User: My target is the helicase C-terminal domain of TGBp1, the movement and silencing protein of Indian citrus ringspot virus: PTTHRFGHSTAEFLTSLGIETYAHKPDRLTIANIFKTEPHGQVIACDLDTQQLAARHSLDYLRPCQSIGKTFKDTTILISHELNRDTLTKEIYIALTRHTNSVTILTPDAPSTSS

The starting binder is this nanobody: QVQLVETGGGLVQPGGSLRLSCTASGFTYSNYDLNWVRQAPGKGLEWLSGIHIGNGDTYYADSVKGRFTISRDNAKNTLYLQMNSLQPDDTAVYFCAKPGGLREEPSRNVDEFAYWGQGTQVTVSS

Folding the sequences together gives this model.
Amino acid sequence: PTTHRFGHSTAEFLTSLGIETYAHKPDRLTIANIFKTEPHGQVIACDLDTQQLAARHSLDYLRPCQSIGKTFKDTTILISHELNRDTLTKEIYIALTRHTNSVTILTPDAPSTSS
Amino acid sequence: QVQLVETGGGLVQPGGSLRLSCTASGFTYSNYDLNWVRQAPGKGLEWLSGIHIGNGDTYYADSVKGRFTISRDNAKNTLYLQMNSLQPDDTAVYFCAKPGGLREEPSRNVDEFAYWGQGTQVTVSS
Repeated sequence: PTTHRFGHSTAEFLTSLGIETYAHKPDRLTIANIFKTEPHGQVIACDLDTQQLAARHSLDYLRPCQSIGKTFKDTTILISHELNRDTLTKEIYIALTRHTNSVTILTPDAPSTSS
Repeated sequence: QVQLVETGGGLVQPGGSLRLSCTASGFTYSNYDLNWVRQAPGKGLEWLSGIHIGNGDTYYADSVKGRFTISRDNAKNTLYLQMNSLQPDDTAVYFCAKPGGLREEPSRNVDEFAYWGQGTQVTVSS
């Protein structure tokens, strides 16, 4: 499917996970370590563990279901596990596709990588 | 926009005292650690002290324990470093700094600090 919300970096990432996706505009997708990288933009916490982590920090966040139909310039999504073809869920897909400019994926297992 | 701003540096005689301040703003959450770090001329960064803003727990490097005291004023969102018994080798630029990320444990590793103030100069000279 083609979209006007997110861009080609996110589309390429989703395709690599088995969801064939096309987009025609630029965006930025970054994967980084949740314990080392500051969240920014709209935060979406994709599972109970990351929702509890966000709450302990008094961080404003949405659950994926609360983000349906909404669009944000920049998002940070929190995932408590490695993201691959076997762990991609509908909730994570919704969270990954809310941005127009950038999405940052924070996981506990990611090496510290900035872009 | 995350911003850390230090004030309070200056010239002081050996044995004197000085209090540094750091104001923190622009974070999207309220429970985090703040740290004091210094850099002496020609030297690397040295972590001095830290405090958890939420619960008030404090931490000190052995080199400043007993002479420096970290404290906070949550109402003013301000961090303080009280420095007593200052000596010439305390001469440095002093920074307020914070690691990035949603950390559950404080970090004393300056390589992990993502946010820094501009620094304030402290000079101890007779």

Where do they meet?

Reply: The site combines target loop residues, including Ile34, Phe35, Glu38, Pro39 and Leu59, with helical Leu53, Arg56 and His57 and strand residue Leu78. From the binder's CDR3, Leu102 sits among nonpolar side chains, while Lys98 and Glu104 form salt bridges with target Glu38 and Arg56, respectively. In CDR1, Tyr29 and Asn31 lie against target His57. Numbering is sequential along each chain, with no antibody scheme. All structures and outcomes here are computed, so experiments might show something different.

User: Does E104P improve recognition of the target?

Reply: Yes, predicted recognition improves greatly. This CDR3 position gives up its salt bridge to target Arg56, but proline hydrogen-bonds to that residue through its backbone, stays against target Leu53 and adds contact with Phe35. Elsewhere, binder Asp33 pairs with Arg56, and binder Tyr115 hydrogen-bonds to target Glu38. The nonpolar ring probably suits this surface and may steady the loop. This variant becomes the baseline.

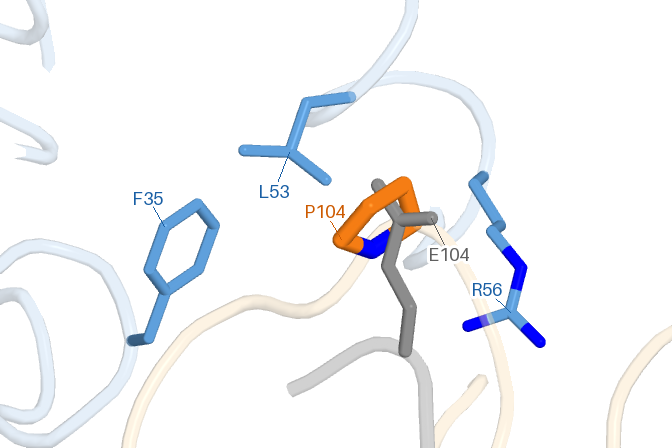
E104P is shown with target Phe35, Leu53 and Arg56, with the old side chain gray, the new one orange and target residues blue. These views use one predicted model apiece and draw its polar contacts as dashes; the text goes by what most predictions agree on, which may be fewer bonds.

User: What's the binding outcome of L102F?

Reply: A large predicted reduction. Binder Leu102 nestles among target Ile34, Pro39, Leu53, His57, Leu59 and Leu78, with a backbone hydrogen bond to Ile34. With phenylalanine, the binder cannot be placed reliably. The pocket may fit a branched side chain better than a broad, flat ring. Leucine stays.

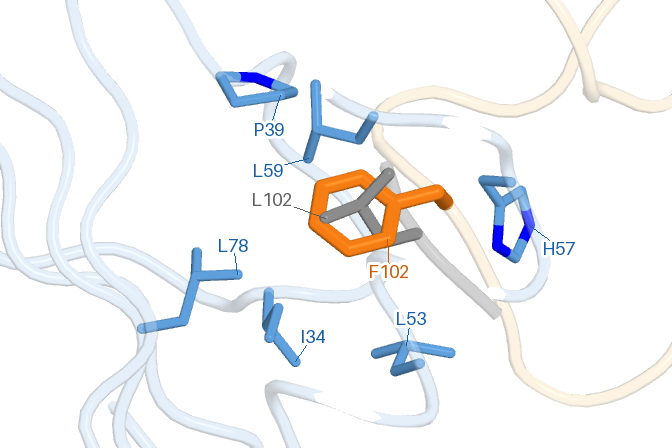
L102F is shown among target Ile34, Pro39, Leu53, His57, Leu59 and Leu78.

User: Is binding impaired by D33Y?

Reply: No, it's predicted to be preserved. Asp33 in CDR1 forms a salt bridge with target Arg56, whereas tyrosine finds no lasting contact. Nearby contacts rearrange, with binder Ser30 gaining a backbone hydrogen bond to target His57, which may compensate. The baseline keeps Asp33.

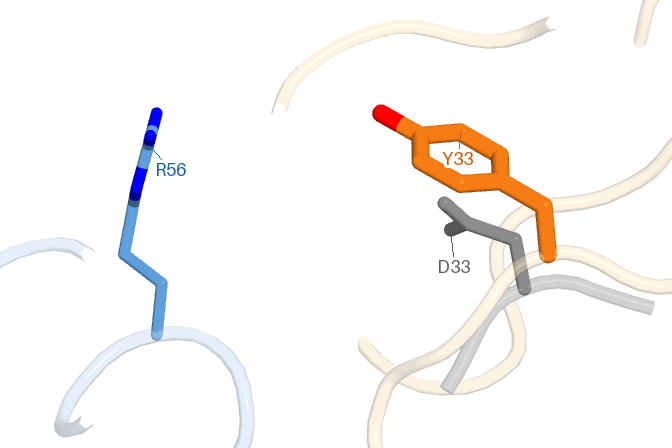
D33Y is shown beside target Arg56.

User: Imagine a variant that differs from the baseline only by D33E. How would its affinity compare?

Reply: Its predicted affinity is lower. Glutamate keeps the charge but loses the pairing with target Arg56. Backbone hydrogen bonds from binder Asn31 to target His57 and from binder Arg103 to Arg56 also go. Since tyrosine loses the salt bridge at no cost, the wider disturbance may be what matters. Asp33 remains.

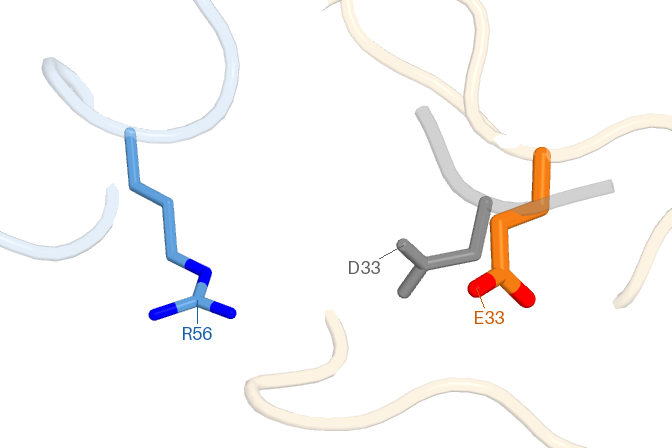
D33E is shown beside target Arg56.

User: What happens to binding if we go with L102W?

Reply: It gets much weaker in the prediction, and no dependable bound arrangement emerges. Tryptophan's double ring is probably too bulky for the space leucine fills between target Pro39, Leu53 and Leu59. The baseline is unchanged.

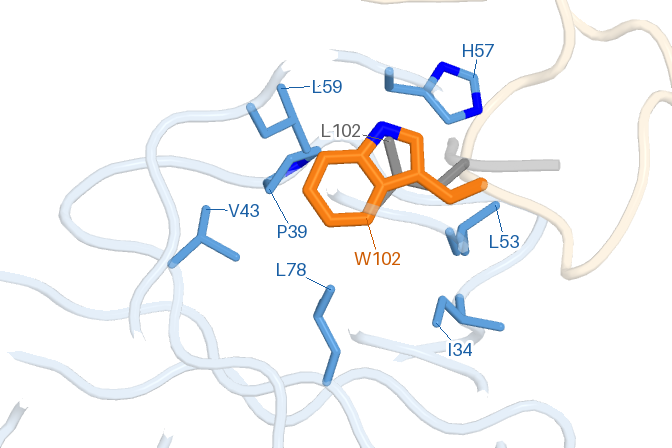
L102W is shown among target Ile34, Pro39, Val43, Leu53, His57, Leu59 and Leu78.

User: Does G101R confer improved recognition?

Reply: No, modelled recognition worsens sharply. Gly101 in CDR3 hydrogen-bonds through its backbone to target Glu38. Arginine might seem a good partner for that acid, but the variant has no trustworthy placement. The loop may need glycine's small size or backbone freedom, and Gly101 is kept.

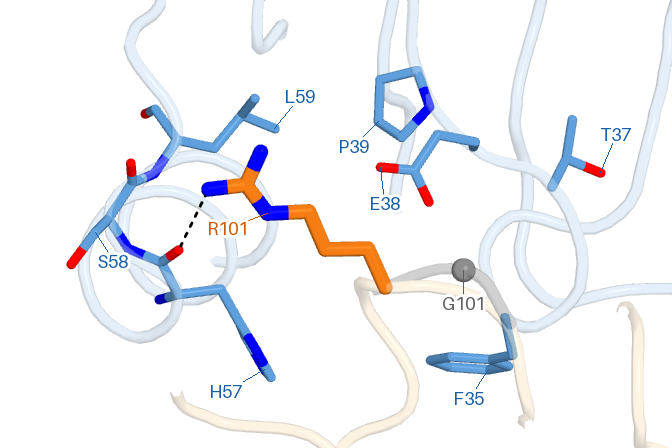
G101R is shown with target Phe35, Thr37, Glu38, Pro39, His57, Ser58 and Leu59.

User: What's the outcome for binding with P104Q?

Reply: A predicted reduction. Glutamine preserves proline's contact with target Leu53 and its backbone bond to Arg56, but no longer rests against Phe35. Hydrogen bonds from binder Arg103 to the Phe35 backbone and from binder Tyr115 to target Glu38 disappear too. Like the original glutamate, this flexible polar chain seems less suitable than proline, which stays.

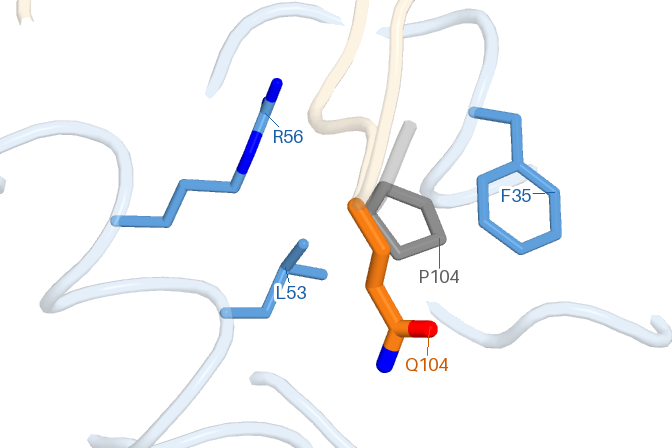
P104Q is shown with target Phe35, Leu53 and Arg56.

User: Is binding impaired by G100F?

Reply: Yes, it's predicted to be severely impaired. Gly100 in CDR3 only grazes target Phe35, Lys36 and Glu38, and the phenylalanine variant is too uncertainly positioned to assign contacts. Light contact need not mean spare room: a large ring could crowd the target or distort the loop. Glycine is retained.

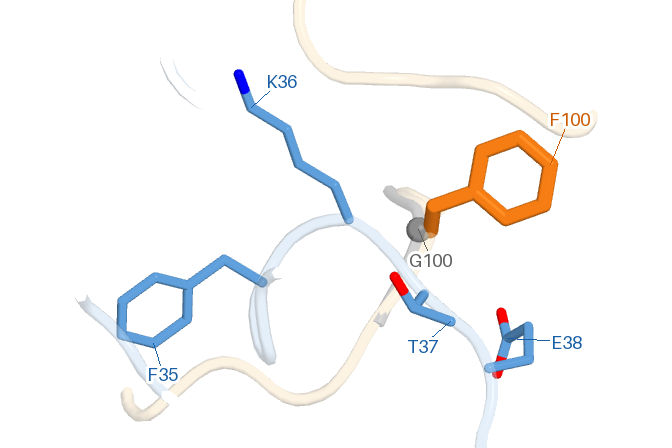
G100F is shown with target Phe35, Lys36, Thr37 and Glu38.

User: Suppose the only replacement in the baseline is L102Y. How would affinity compare?

Reply: Expected affinity is lower. Tyrosine keeps the backbone bond to target Ile34 and much of leucine's packing, but loses the packing against Ile34 and Leu78. Other CDR3 residues gain contacts, while binder Tyr29 loses its hydrogen bond to target Glu38 and its packing against Pro39 and His57. An aromatic ring again seems a poorer fit, though the contacts don't explain why tyrosine costs less than phenylalanine. Leu102 stays.

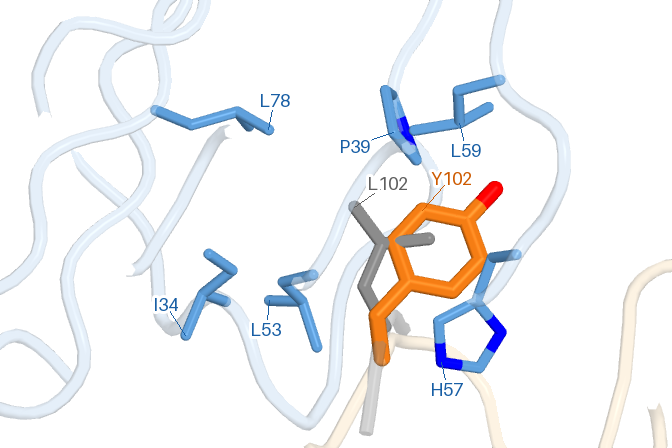
L102Y is shown among target Ile34, Pro39, Leu53, His57, Leu59 and Leu78.

User: What happens to binding with H52E?

Reply: It improves greatly in the prediction. His52 in CDR2 hydrogen-bonds to the backbone of target Arg56, whereas glutamate forms a salt bridge with its side chain. Binder Ile53 also settles against target Arg56 and His57, although binder Asn31 loses its packing with target Ser58. Matching the arginine's positive charge plausibly drives the gain. H52E joins E104P in the baseline.

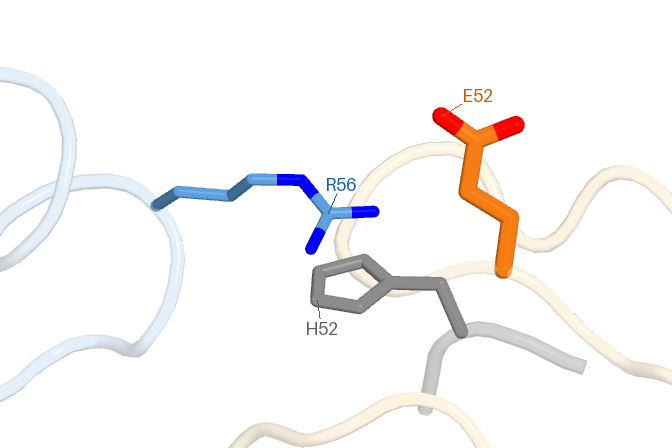
H52E is shown beside target Arg56.

User: Does S30Y give better recognition of the target?

Reply: No, predicted recognition worsens. Ser30 in CDR1 just brushes target His57 and Ser58, and tyrosine merely brushes His57 despite its size. Binder Tyr115 loses its hydrogen bond to target Glu38, but CDR3 gains some packing, so the contacts offer no clear cause. Serine remains.

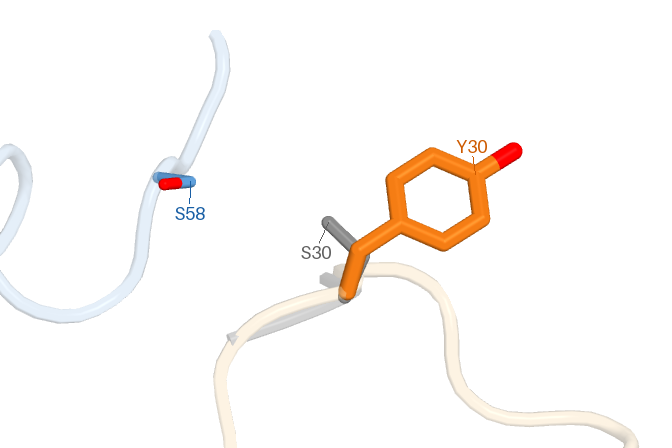
S30Y is shown beside target Ser58.

User: What's the binding outcome of G100P?

Reply: A computed reduction. Where glycine lightly meets target Phe35 and Glu38, proline leans on Lys36. However, binder Asp33 loses its salt bridge to target Arg56, and binder Asn31 and Arg103 lose hydrogen bonds to target His57 and Phe35, respectively. Together with G100F, this suggests a need for a small, flexible residue. The baseline keeps glycine.

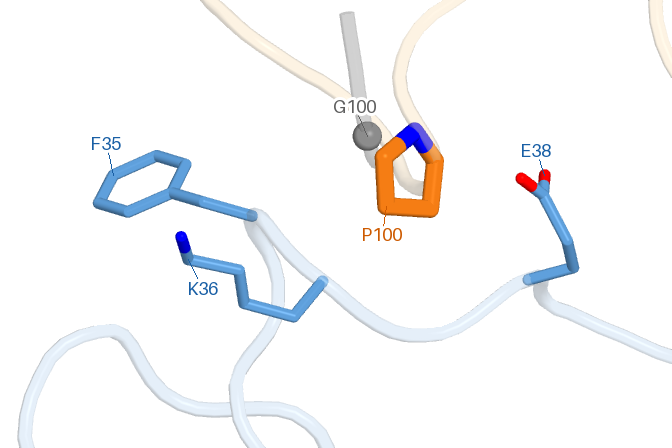
G100P is shown with target Phe35, Lys36 and Glu38.

User: With Glu52 now in the binder, is binding impaired by D33Y?

Reply: No, predicted binding is again preserved. The salt bridge to target Arg56 gives way to a glancing contact, and binder Ile53 loses its packing. A backbone bond from binder Ser30 to target His57 and contact between binder Pro104 and target Phe35 may offset this. The replacement is not carried forward.

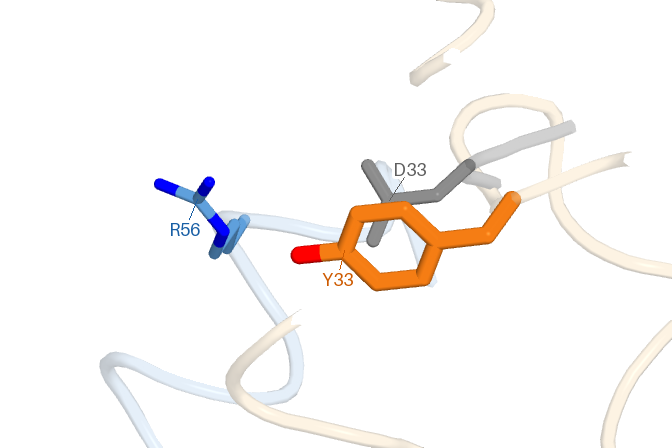
D33Y is shown beside target Arg56.

User: Picture the baseline with only I53T changed. How would its affinity compare?

Reply: Its predicted affinity is higher. Ile53 in CDR2 lies against target Arg56 and His57, while threonine keeps only Arg56. Binder Tyr32 now meets His57, and binder Tyr29 loses contacts with target Glu38, Pro39 and His57. A smaller polar residue may suit the charged surroundings, though the contacts alone don't explain the gain. I53T enters the baseline.

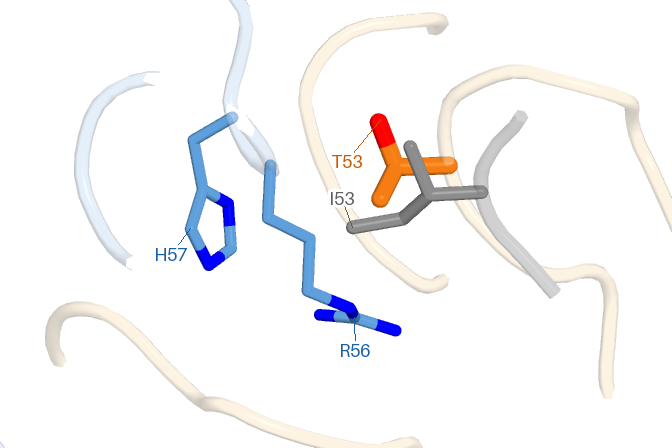
I53T is shown with target Arg56 and His57.

User: What happens if we go with L102W on this baseline?

Reply: Predicted binding again gets much weaker. Leucine still fits among target Pro39, Leu53, His57, Leu59 and Leu78, whereas tryptophan yields no credible complex. The CDR2 replacements apparently make the pocket no more tolerant of bulk, and leucine stays.

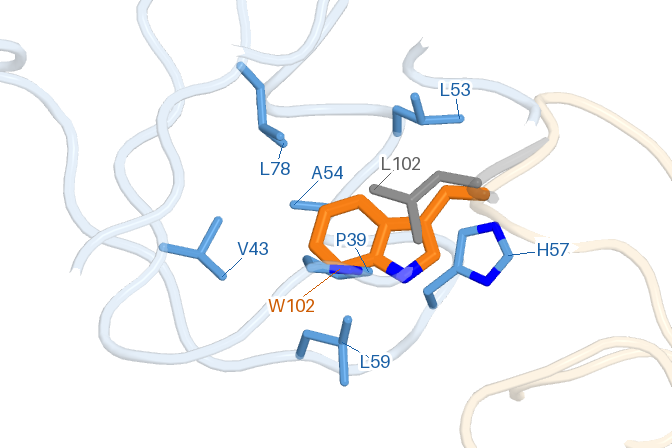
L102W is shown among target Pro39, Val43, Leu53, Ala54, His57, Leu59 and Leu78.

User: Which variant ranks best overall?

Reply: H52E/I53T/E104P, which has a confidently modelled interface and far better predicted binding than the start. Its sequence is: QVQLVETGGGLVQPGGSLRLSCTASGFTYSNYDLNWVRQAPGKGLEWLSGIETGNGDTYYADSVKGRFTISRDNAKNTLYLQMNSLQPDDTAVYFCAKPGGLRPEPSRNVDEFAYWGQGTQVTVSS

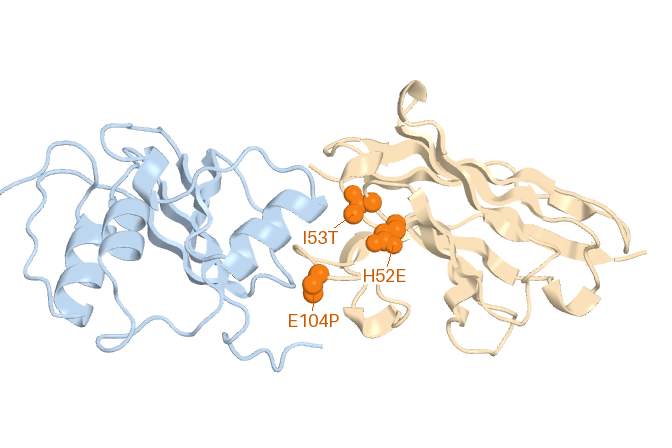
The whole complex is shown with the target pale blue, the binder pale orange and the H52E/I53T/E104P side chains as orange spheres.

User: What does this target want from a binder?

Reply: The predictions favor a compact nonpolar CDR3 anchor, with binder Leu102 in the pocket around target Pro39, Leu53, Leu59 and Leu78, and binder Pro104 against Leu53. Between them, binder Arg103 hydrogen-bonds to target Phe35, Arg56 and His57.

They also favor matched charges. Target Arg56 pairs with an acidic binder Glu52, with small, polar Thr53 alongside, and target Glu38 pairs with binder Lys98. Binder Asn31 and Tyr32 cover target His57. Binder position 33 accepts aspartate or tyrosine, so its salt bridge appears dispensable.

In the binder, the predictions argue against aromatic rings at 102, bulky or rigid replacements for Gly100, arginine at 101, long polar chains at 104, glutamate at 33 and tyrosine at 30.